# Tuning a minibinder against a bacterial acyl-CoA thioesterase 2

The starting design is a 69-residue helical minibinder that lays its fourth helix against the target, bacterial acyl-CoA thioesterase 2. All structures and outcomes here are a structural model's predictions, plausible but untested by experiment.

Target: MSDDSPKTTPETFLRELVAQLDLETLELNLFRGRSRDLGGRSVFGGQVIGQAIVAATRTIEGRMPHSLHAYFLLPGDMNAPIVYEVDRIRDGGSFSARRVQAIQHGRPILSMIASFQVPEDGLEHQVTMPEVPPPESLRSTAELIPQWIAEAGEVHPRILASLKRAEVLEFRPVYPWSPLKPNVTEPRQAIWFRIGQNLPDAPILHRCLLAYASDFNLIGTALRPHGKSWYSPDMVVASLDHALWFHRDLRVDDWLLYSMDSPTSQGARGMTRGQVFDRRGRLVASVAQEGLLRLTDKKA

Starting design: MELTKEELIKFVMENKDNEEIDQEILKELMKKLFGTTDEQFEEMAKTNSPKEIFRLLVFLVRLNFSIKK

Predicted starting complex, target first:
Amino acid sequence: MSDDSPKTTPETFLRELVAQLDLETLELNLFRGRSRDLGGRSVFGGQVIGQAIVAATRTIEGRMPHSLHAYFLLPGDMNAPIVYEVDRIRDGGSFSARRVQAIQHGRPILSMIASFQVPEDGLEHQVTMPEVPPPESLRSTAELIPQWIAEAGEVHPRILASLKRAEVLEFRPVYPWSPLKPNVTEPRQAIWFRIGQNLPDAPILHRCLLAYASDFNLIGTALRPHGKSWYSPDMVVASLDHALWFHRDLRVDDWLLYSMDSPTSQGARGMTRGQVFDRRGRLVASVAQEGLLRLTDKKA
Amino acid sequence: MELTKEELIKFVMENKDNEEIDQEILKELMKKLFGTTDEQFEEMAKTNSPKEIFRLLVFLVRLNFSIKK
Repeated sequence: MSDDSPKTTPETFLRELVAQLDLETLELNLFRGRSRDLGGRSVFGGQVIGQAIVAATRTIEGRMPHSLHAYFLLPGDMNAPIVYEVDRIRDGGSFSARRVQAIQHGRPILSMIASFQVPEDGLEHQVTMPEVPPPESLRSTAELIPQWIAEAGEVHPRILASLKRAEVLEFRPVYPWSPLKPNVTEPRQAIWFRIGQNLPDAPILHRCLLAYASDFNLIGTALRPHGKSWYSPDMVVASLDHALWFHRDLRVDDWLLYSMDSPTSQGARGMTRGQVFDRRGRLVASVAQEGLLRLTDKKA
Repeated sequence: MELTKEELIKFVMENKDNEEIDQEILKELMKKLFGTTDEQFEEMAKTNSPKEIFRLLVFLVRLNFSIKK
């Protein structure tokens, strides 16, 4: 079997990371990013979120992002670059706000507002990290994929290509669940993830990479109680919005636990929530996302 | 001679298209700008060329420091 797709290896890791997030400056407040084919029918939402927060960050001095809120407006075209237009809404004494429009073909595909804060100490508390097996005791998604393919039997070539595409993130699901043969389970999941190489001590880089990573797996949580996945032929699945709050310093090159649940589906939508913990049990981020979960006649 | 952080940033941006940057210079830049230890740099250098590490450095400089036009 010939595989012409590029793969992320130790030797191509940094090139792929930079290619996914770095932006060309076109003009003041205007940037351009590459579109990457990650195996979907359109640009991966996490890529657009990651590039959008990079664009906003490029207009900020001395402040770190503490939150972002985005709507996905149109599917992204993997064959066209994405233009990021930044509006400097506010620079206050302690907070800055930036609005980012991700644009293709003259239309916004994503609209995001991000907030940045000066360093400030305050009251602290957090919820307890869930008790789960450590990542060293778990199989990676990459190790599980051959088993999932075998169990499913016949797999559409496009889906097969998507499953084999290399990724800079390593995932180790606590509760493995095959998107090729999804069974009905609780609307909860947890997954350990990391970037597989050491990265520089640049906190803003780690936050931008977490923003990219936060869109992986999340909406699938709302599909679990229905025995459906994003590969089910009778499902149209698309993220509608995304909210992310950064709480504490984090590193994506060490293991992070993404603990997710789905409180409800209705009206062809599903709501999901996530909490990100480091190995020491610190809550480093919170995530919320609603997606379209439209049941259709099978279209194949 | 010790260069200021601002002078190091200027050097990086003036050389952003350099595909043959000296590895010892790159190691010092990563250390002074981002605190990369010698061990961390050597681990990156085992599997990444100086060109690829420098592209990451340029990206990080753009991301972490306001670059005025």

The binder's L56, F59, L60 and L63 meet a hydrophobic patch that includes the target's L14, V18, L21, V54, P200, I204 and L205. Around it, binder E52 and R62 form salt bridges with target R15 and D22, while binder M30 and F34 rest against the target loop carrying P200 and A202. Every substitution below is in the binder.

## F59Y

F59Y ranks far lower than the starting design. The phenylalanine sits among the target's L21, D22, V54 and L205, and with tyrosine the model cannot place the binder reliably. The added hydroxyl probably lacks room or a hydrogen-bond partner in this mostly nonpolar pocket.

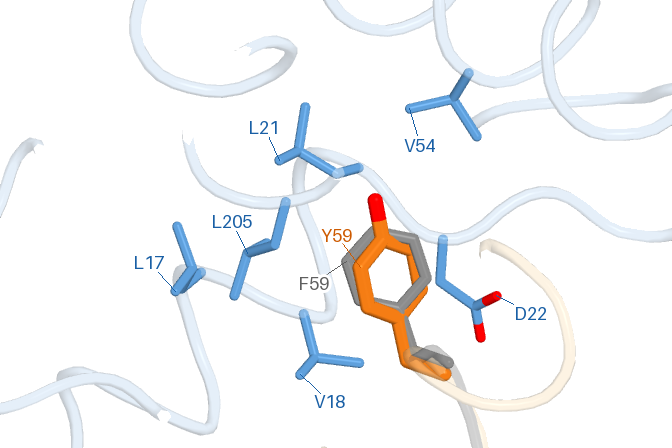
F59Y near target L21, D22, V54 and L205, with the old side chain in gray, the new one in orange and target residues in blue. Here and below, any dashes link polar atoms that lie close in one sampled model; the text counts only contacts that most of the models share.

## L60K+L63F

This pair comes out far behind in the prediction. L60 originally touches target P200 and L205, and L63 nestles among V54, T57, I204, L205 and C208. The variant has no dependable binding arrangement. Burying a lysine's charge could be costly, as could fitting a larger ring, and this variant cannot separate the two.

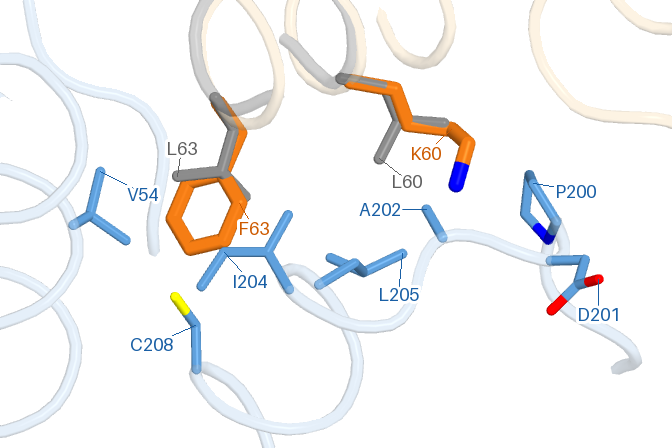
L60K+L63F laid onto the earlier design's pose, near target V54, P200, I204, L205 and C208.

## K69V

With K69V, the ranking hardly moves. Neither lysine nor valine at the binder's last position holds a steady contact with the target, so the substitution seems to have little to act on. The starting design stays.

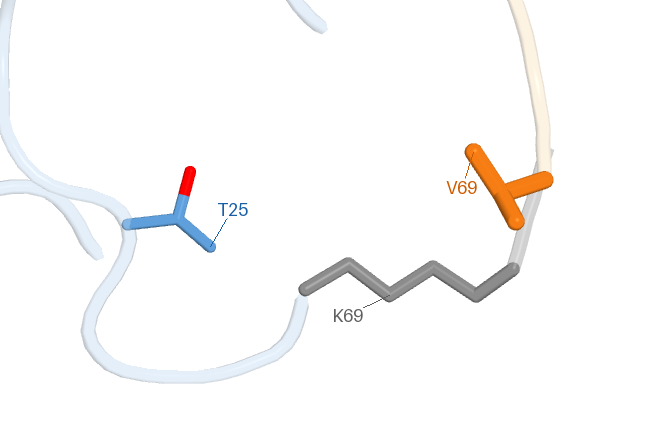
K69V beside target T25.

## S66R

S66R ranks about level with the starting design. Serine touches only the target's E61, whereas arginine forms a salt bridge with it, lies along T59 and I60, and hydrogen-bonds to the I60 backbone. It also approaches target R88, whose positive charge may cancel the benefit. Serine is kept.

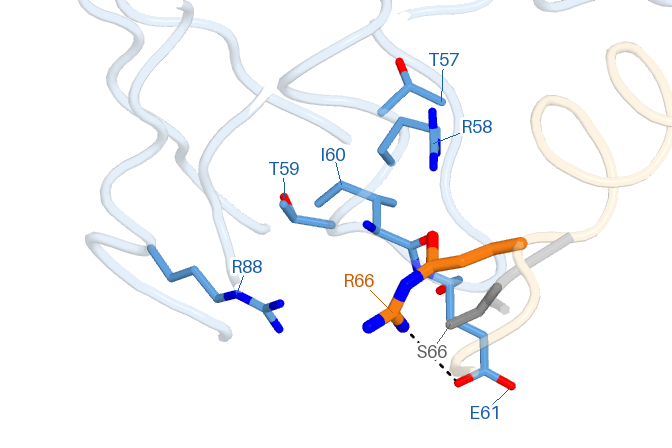
S66R with target T59, I60, E61 and R88.

## M44R+N48D

The model finds M44R+N48D about as likely to bind as the starting design. Position 44 only grazes the target loop at N198 with either side chain. N48 touches target L14 and hydrogen-bonds to Q197, and aspartate trades these for a salt bridge with R15. The binder also shifts, drawing its L56 away from target L14 and V18. Gains and losses appear to balance, and neither substitution is kept.

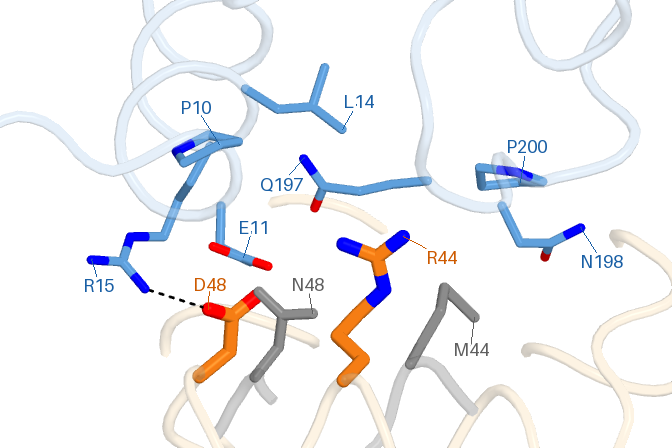
M44R+N48D near target L14, R15, Q197 and N198.

## T47V

T47V leaves predicted binding essentially unchanged. Threonine touches target P10, and the similarly sized valine touches Q197 instead. The hydroxyl seems dispensable here, but replacing it earns nothing.

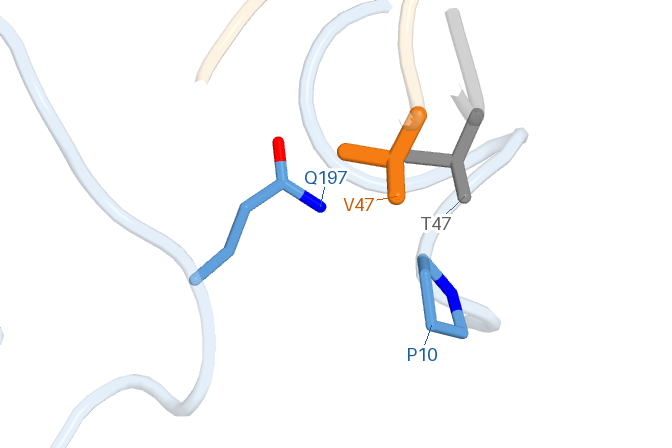
T47V with target P10 and Q197.

## L63F

On its own, L63F ranks about the same as the starting design and is not adopted. The ring meets the same target residues as leucine (V54, T57, I204, L205 and C208), though the binder shifts. This tolerance suggests that L60K, alone or in combination, caused the earlier pair's large drop.

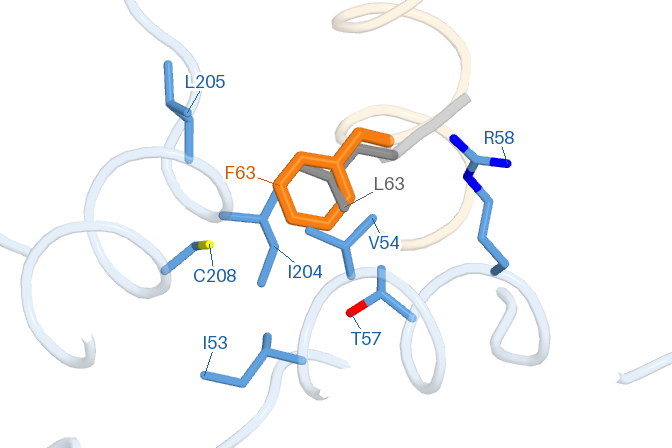
L63F among target V54, T57, I204, L205 and C208.

## N48R+N64D

N48R+N64D is a far poorer predicted binder. Originally N48 meets target L14 and Q197, and N64 touches I204, but the variant settles into no trustworthy pose. Arginine may be too bulky or be repelled by target R15, and aspartate may carry a charge it cannot satisfy. Either could be responsible.

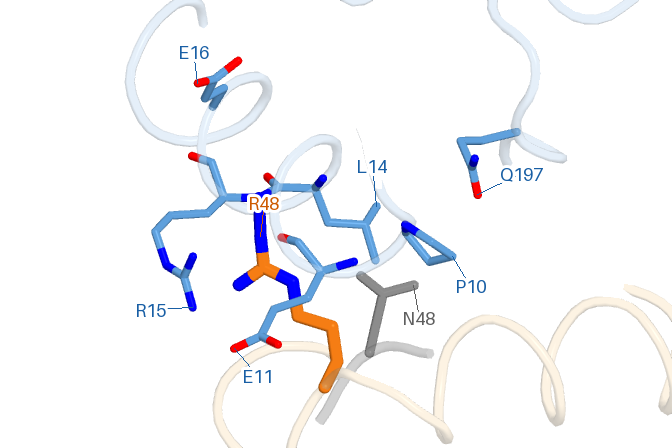
The N48R substitution near target L14, R15 and Q197.

## L60V

L60V comes out ahead in the prediction and becomes the best design so far. The shorter side chain keeps target L205 but lets go of P200, which binder F34 now touches. Binder M44 also reaches target N198, and binder T47 hydrogen-bonds to Q197. A smaller nonpolar residue may let the neighboring helices settle against this target loop.

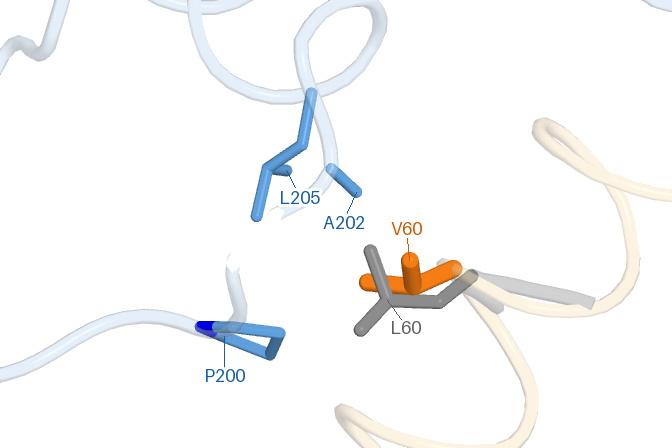
L60V beside target P200, A202 and L205.

## N48W

Added to the L60V design, N48W is predicted to diminish binding sharply. Tryptophan lies against target L14 and R15 but loses asparagine's hydrogen bond to Q197. The binder shifts, and its L56 parts from target L14. The bulky ring probably disturbs how the main helix sits.

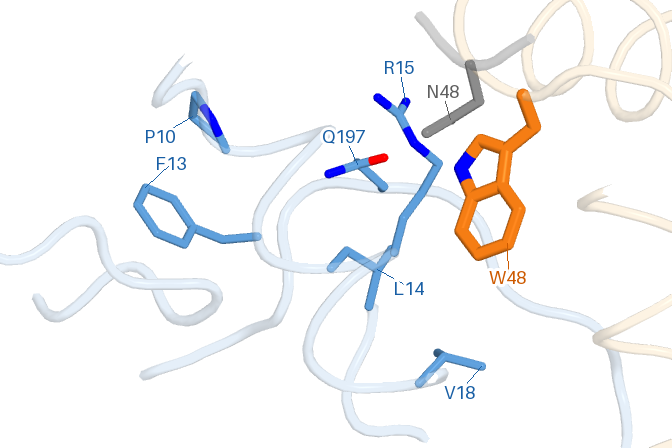
N48W near target L14, R15 and Q197.

## N48E

N48E ties, more or less, with the best design so far. Glutamate stays against target L14 and exchanges the Q197 hydrogen bond for one to the L14 backbone. Together with the aspartate variant, this suggests that the position accepts modest polar or acidic side chains. Asparagine remains.

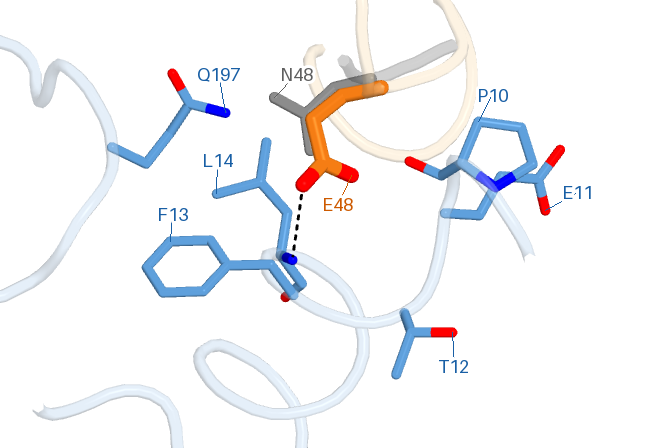
N48E with target L14 and Q197.

## N64E

N64E is more likely to bind, by the model, and joins L60V in the best design so far. Asparagine only touches target I204. Glutamate extends along A202, P203 and I204 and hydrogen-bonds to the backbone of I204 and L205. Elsewhere, binder N48 gains a hydrogen bond to the target L14 backbone.

Target P203 begins a helix, and a helix's first turn has free backbone NH groups and a partial positive charge. Glutamate likely caps this end. The aspartate tried earlier may be too short to do so, though its pairing with N48R leaves that open.

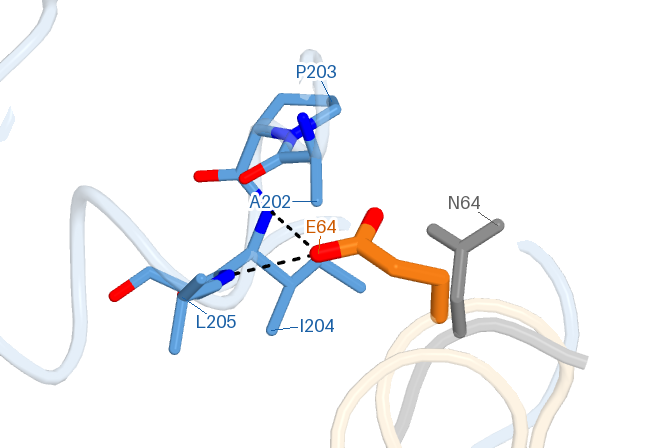
N64E beside target A202, P203, I204 and L205.

## R62K+E64K

This variant ranks lower than the best design so far. K62 makes a salt bridge with target D22, which R62 has by now lost, and stays close to the like-charged R58. K64 merely brushes target I204, without the backbone hydrogen bonds. Losing the cap is a plausible cause, although R62K may contribute.

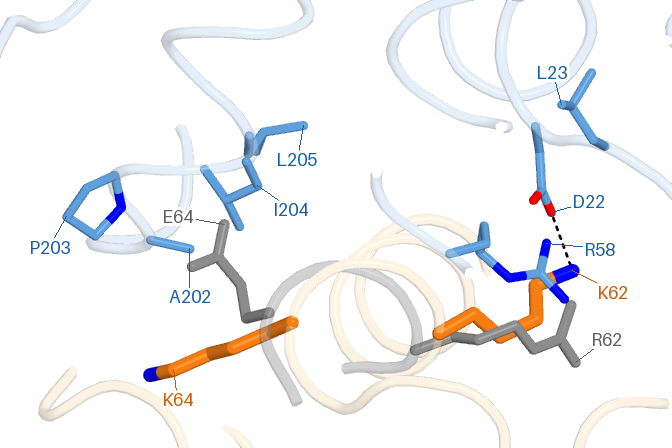
R62K+E64K with target D22, R58, I204 and L205.

## T47E+E64M

T47E+E64M comes out behind in the prediction. E47 trades threonine's contact with target P10 for a hydrogen bond to Q197, while M64 only skims A202 and I204. Methionine has the reach but no carboxylate for the helix end, which may explain the drop. The share due to T47E is unknown.

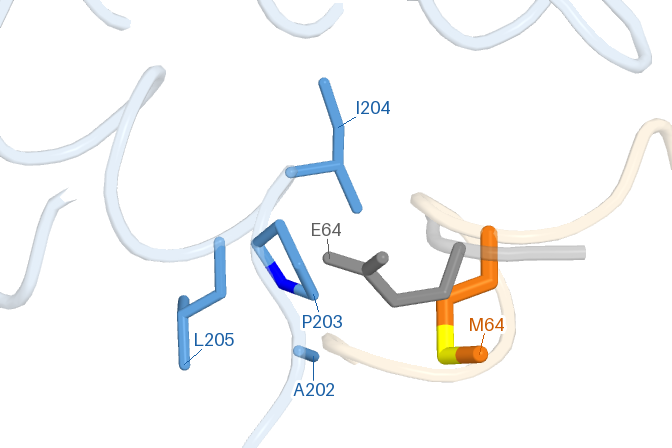
The E64M substitution near target A202, P203, I204 and L205.

## E64L

E64L is a poorer predicted binder than the best design so far. Leucine makes only glancing contact with target I204, and the backbone hydrogen bonds disappear. Binder R62 regains its salt bridge with target D22, apparently without making up the loss. This lone substitution supports the idea that glutamate's polar end matters more than nonpolar bulk, so E64 stays.

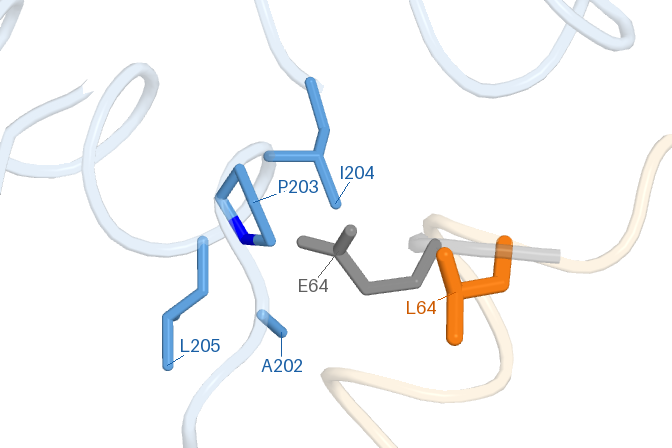
E64L near target A202, P203, I204 and L205.

## L56F+K69D

L56F+K69D is predicted to boost binding, and both substitutions are carried forward. F56 keeps leucine's contacts with target L14, V18 and P200 and adds L17 and L205, probably filling the patch more fully. Where lysine had no steady partner, D69 forms a salt bridge with target R58 and a hydrogen bond with T25. Both changes make chemical sense, but neither is tested alone, so the credit cannot be divided.

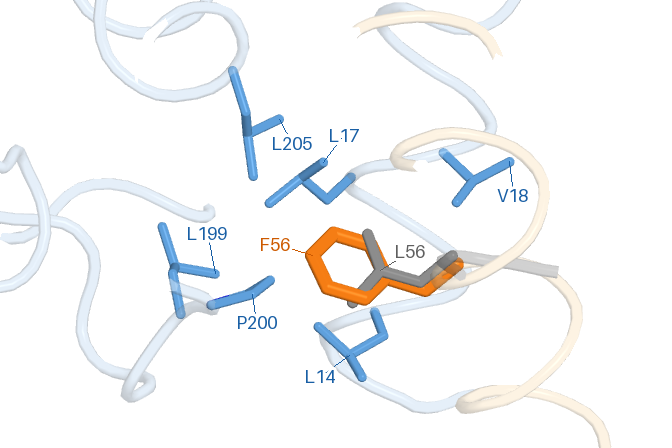
The L56F substitution among target L14, L17, V18, P200 and L205.

## The final design

The best design overall carries L56F+L60V+N64E+K69D. It ranks far higher than the starting design, and the model is confident in its interface.

Final design: MELTKEELIKFVMENKDNEEIDQEILKELMKKLFGTTDEQFEEMAKTNSPKEIFRFLVFVVRLEFSIKD

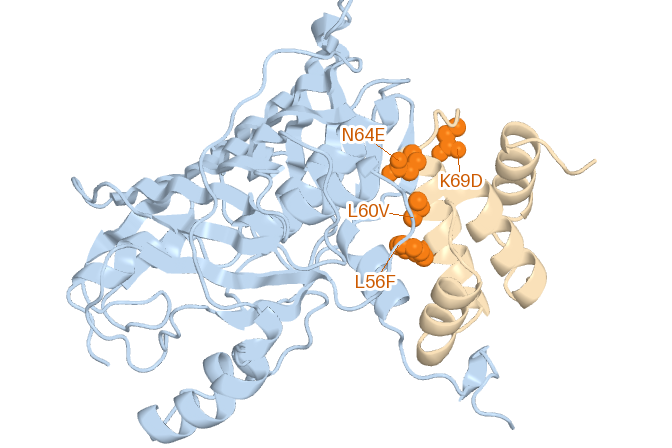
The whole final complex, with the target in pale blue, the binder in pale orange and side chains that differ from the start as orange spheres.

## What this target wants from a binder

The predictions favor a nonpolar face on the binder's fourth helix, sized position by position. Phenylalanines at 56 and 59 cover target L14, L17, V18, L21 and L205. Valine outranks leucine at 60, beside the target's P200 loop, which binder M30 and F34 also hold. At 63, either leucine or phenylalanine suits the pocket around target V54, I204 and C208.

Among polar contacts, the clearest preference is for glutamate at binder 64, bonded to the backbone of target I204 and L205. Position 48 accepts a modest polar or acidic residue. Binder E52 pairs with target R15, and binder D69 with target R58, though neither pairing is tested separately. The substitutions T47V and S66R make little predicted difference.

The model disfavors tyrosine at binder 59, tryptophan at 48 and leucine in place of E64. Lysine at 60, arginine at 48, and lysine, methionine or aspartate at 64 also look risky, but that evidence comes only from paired substitutions.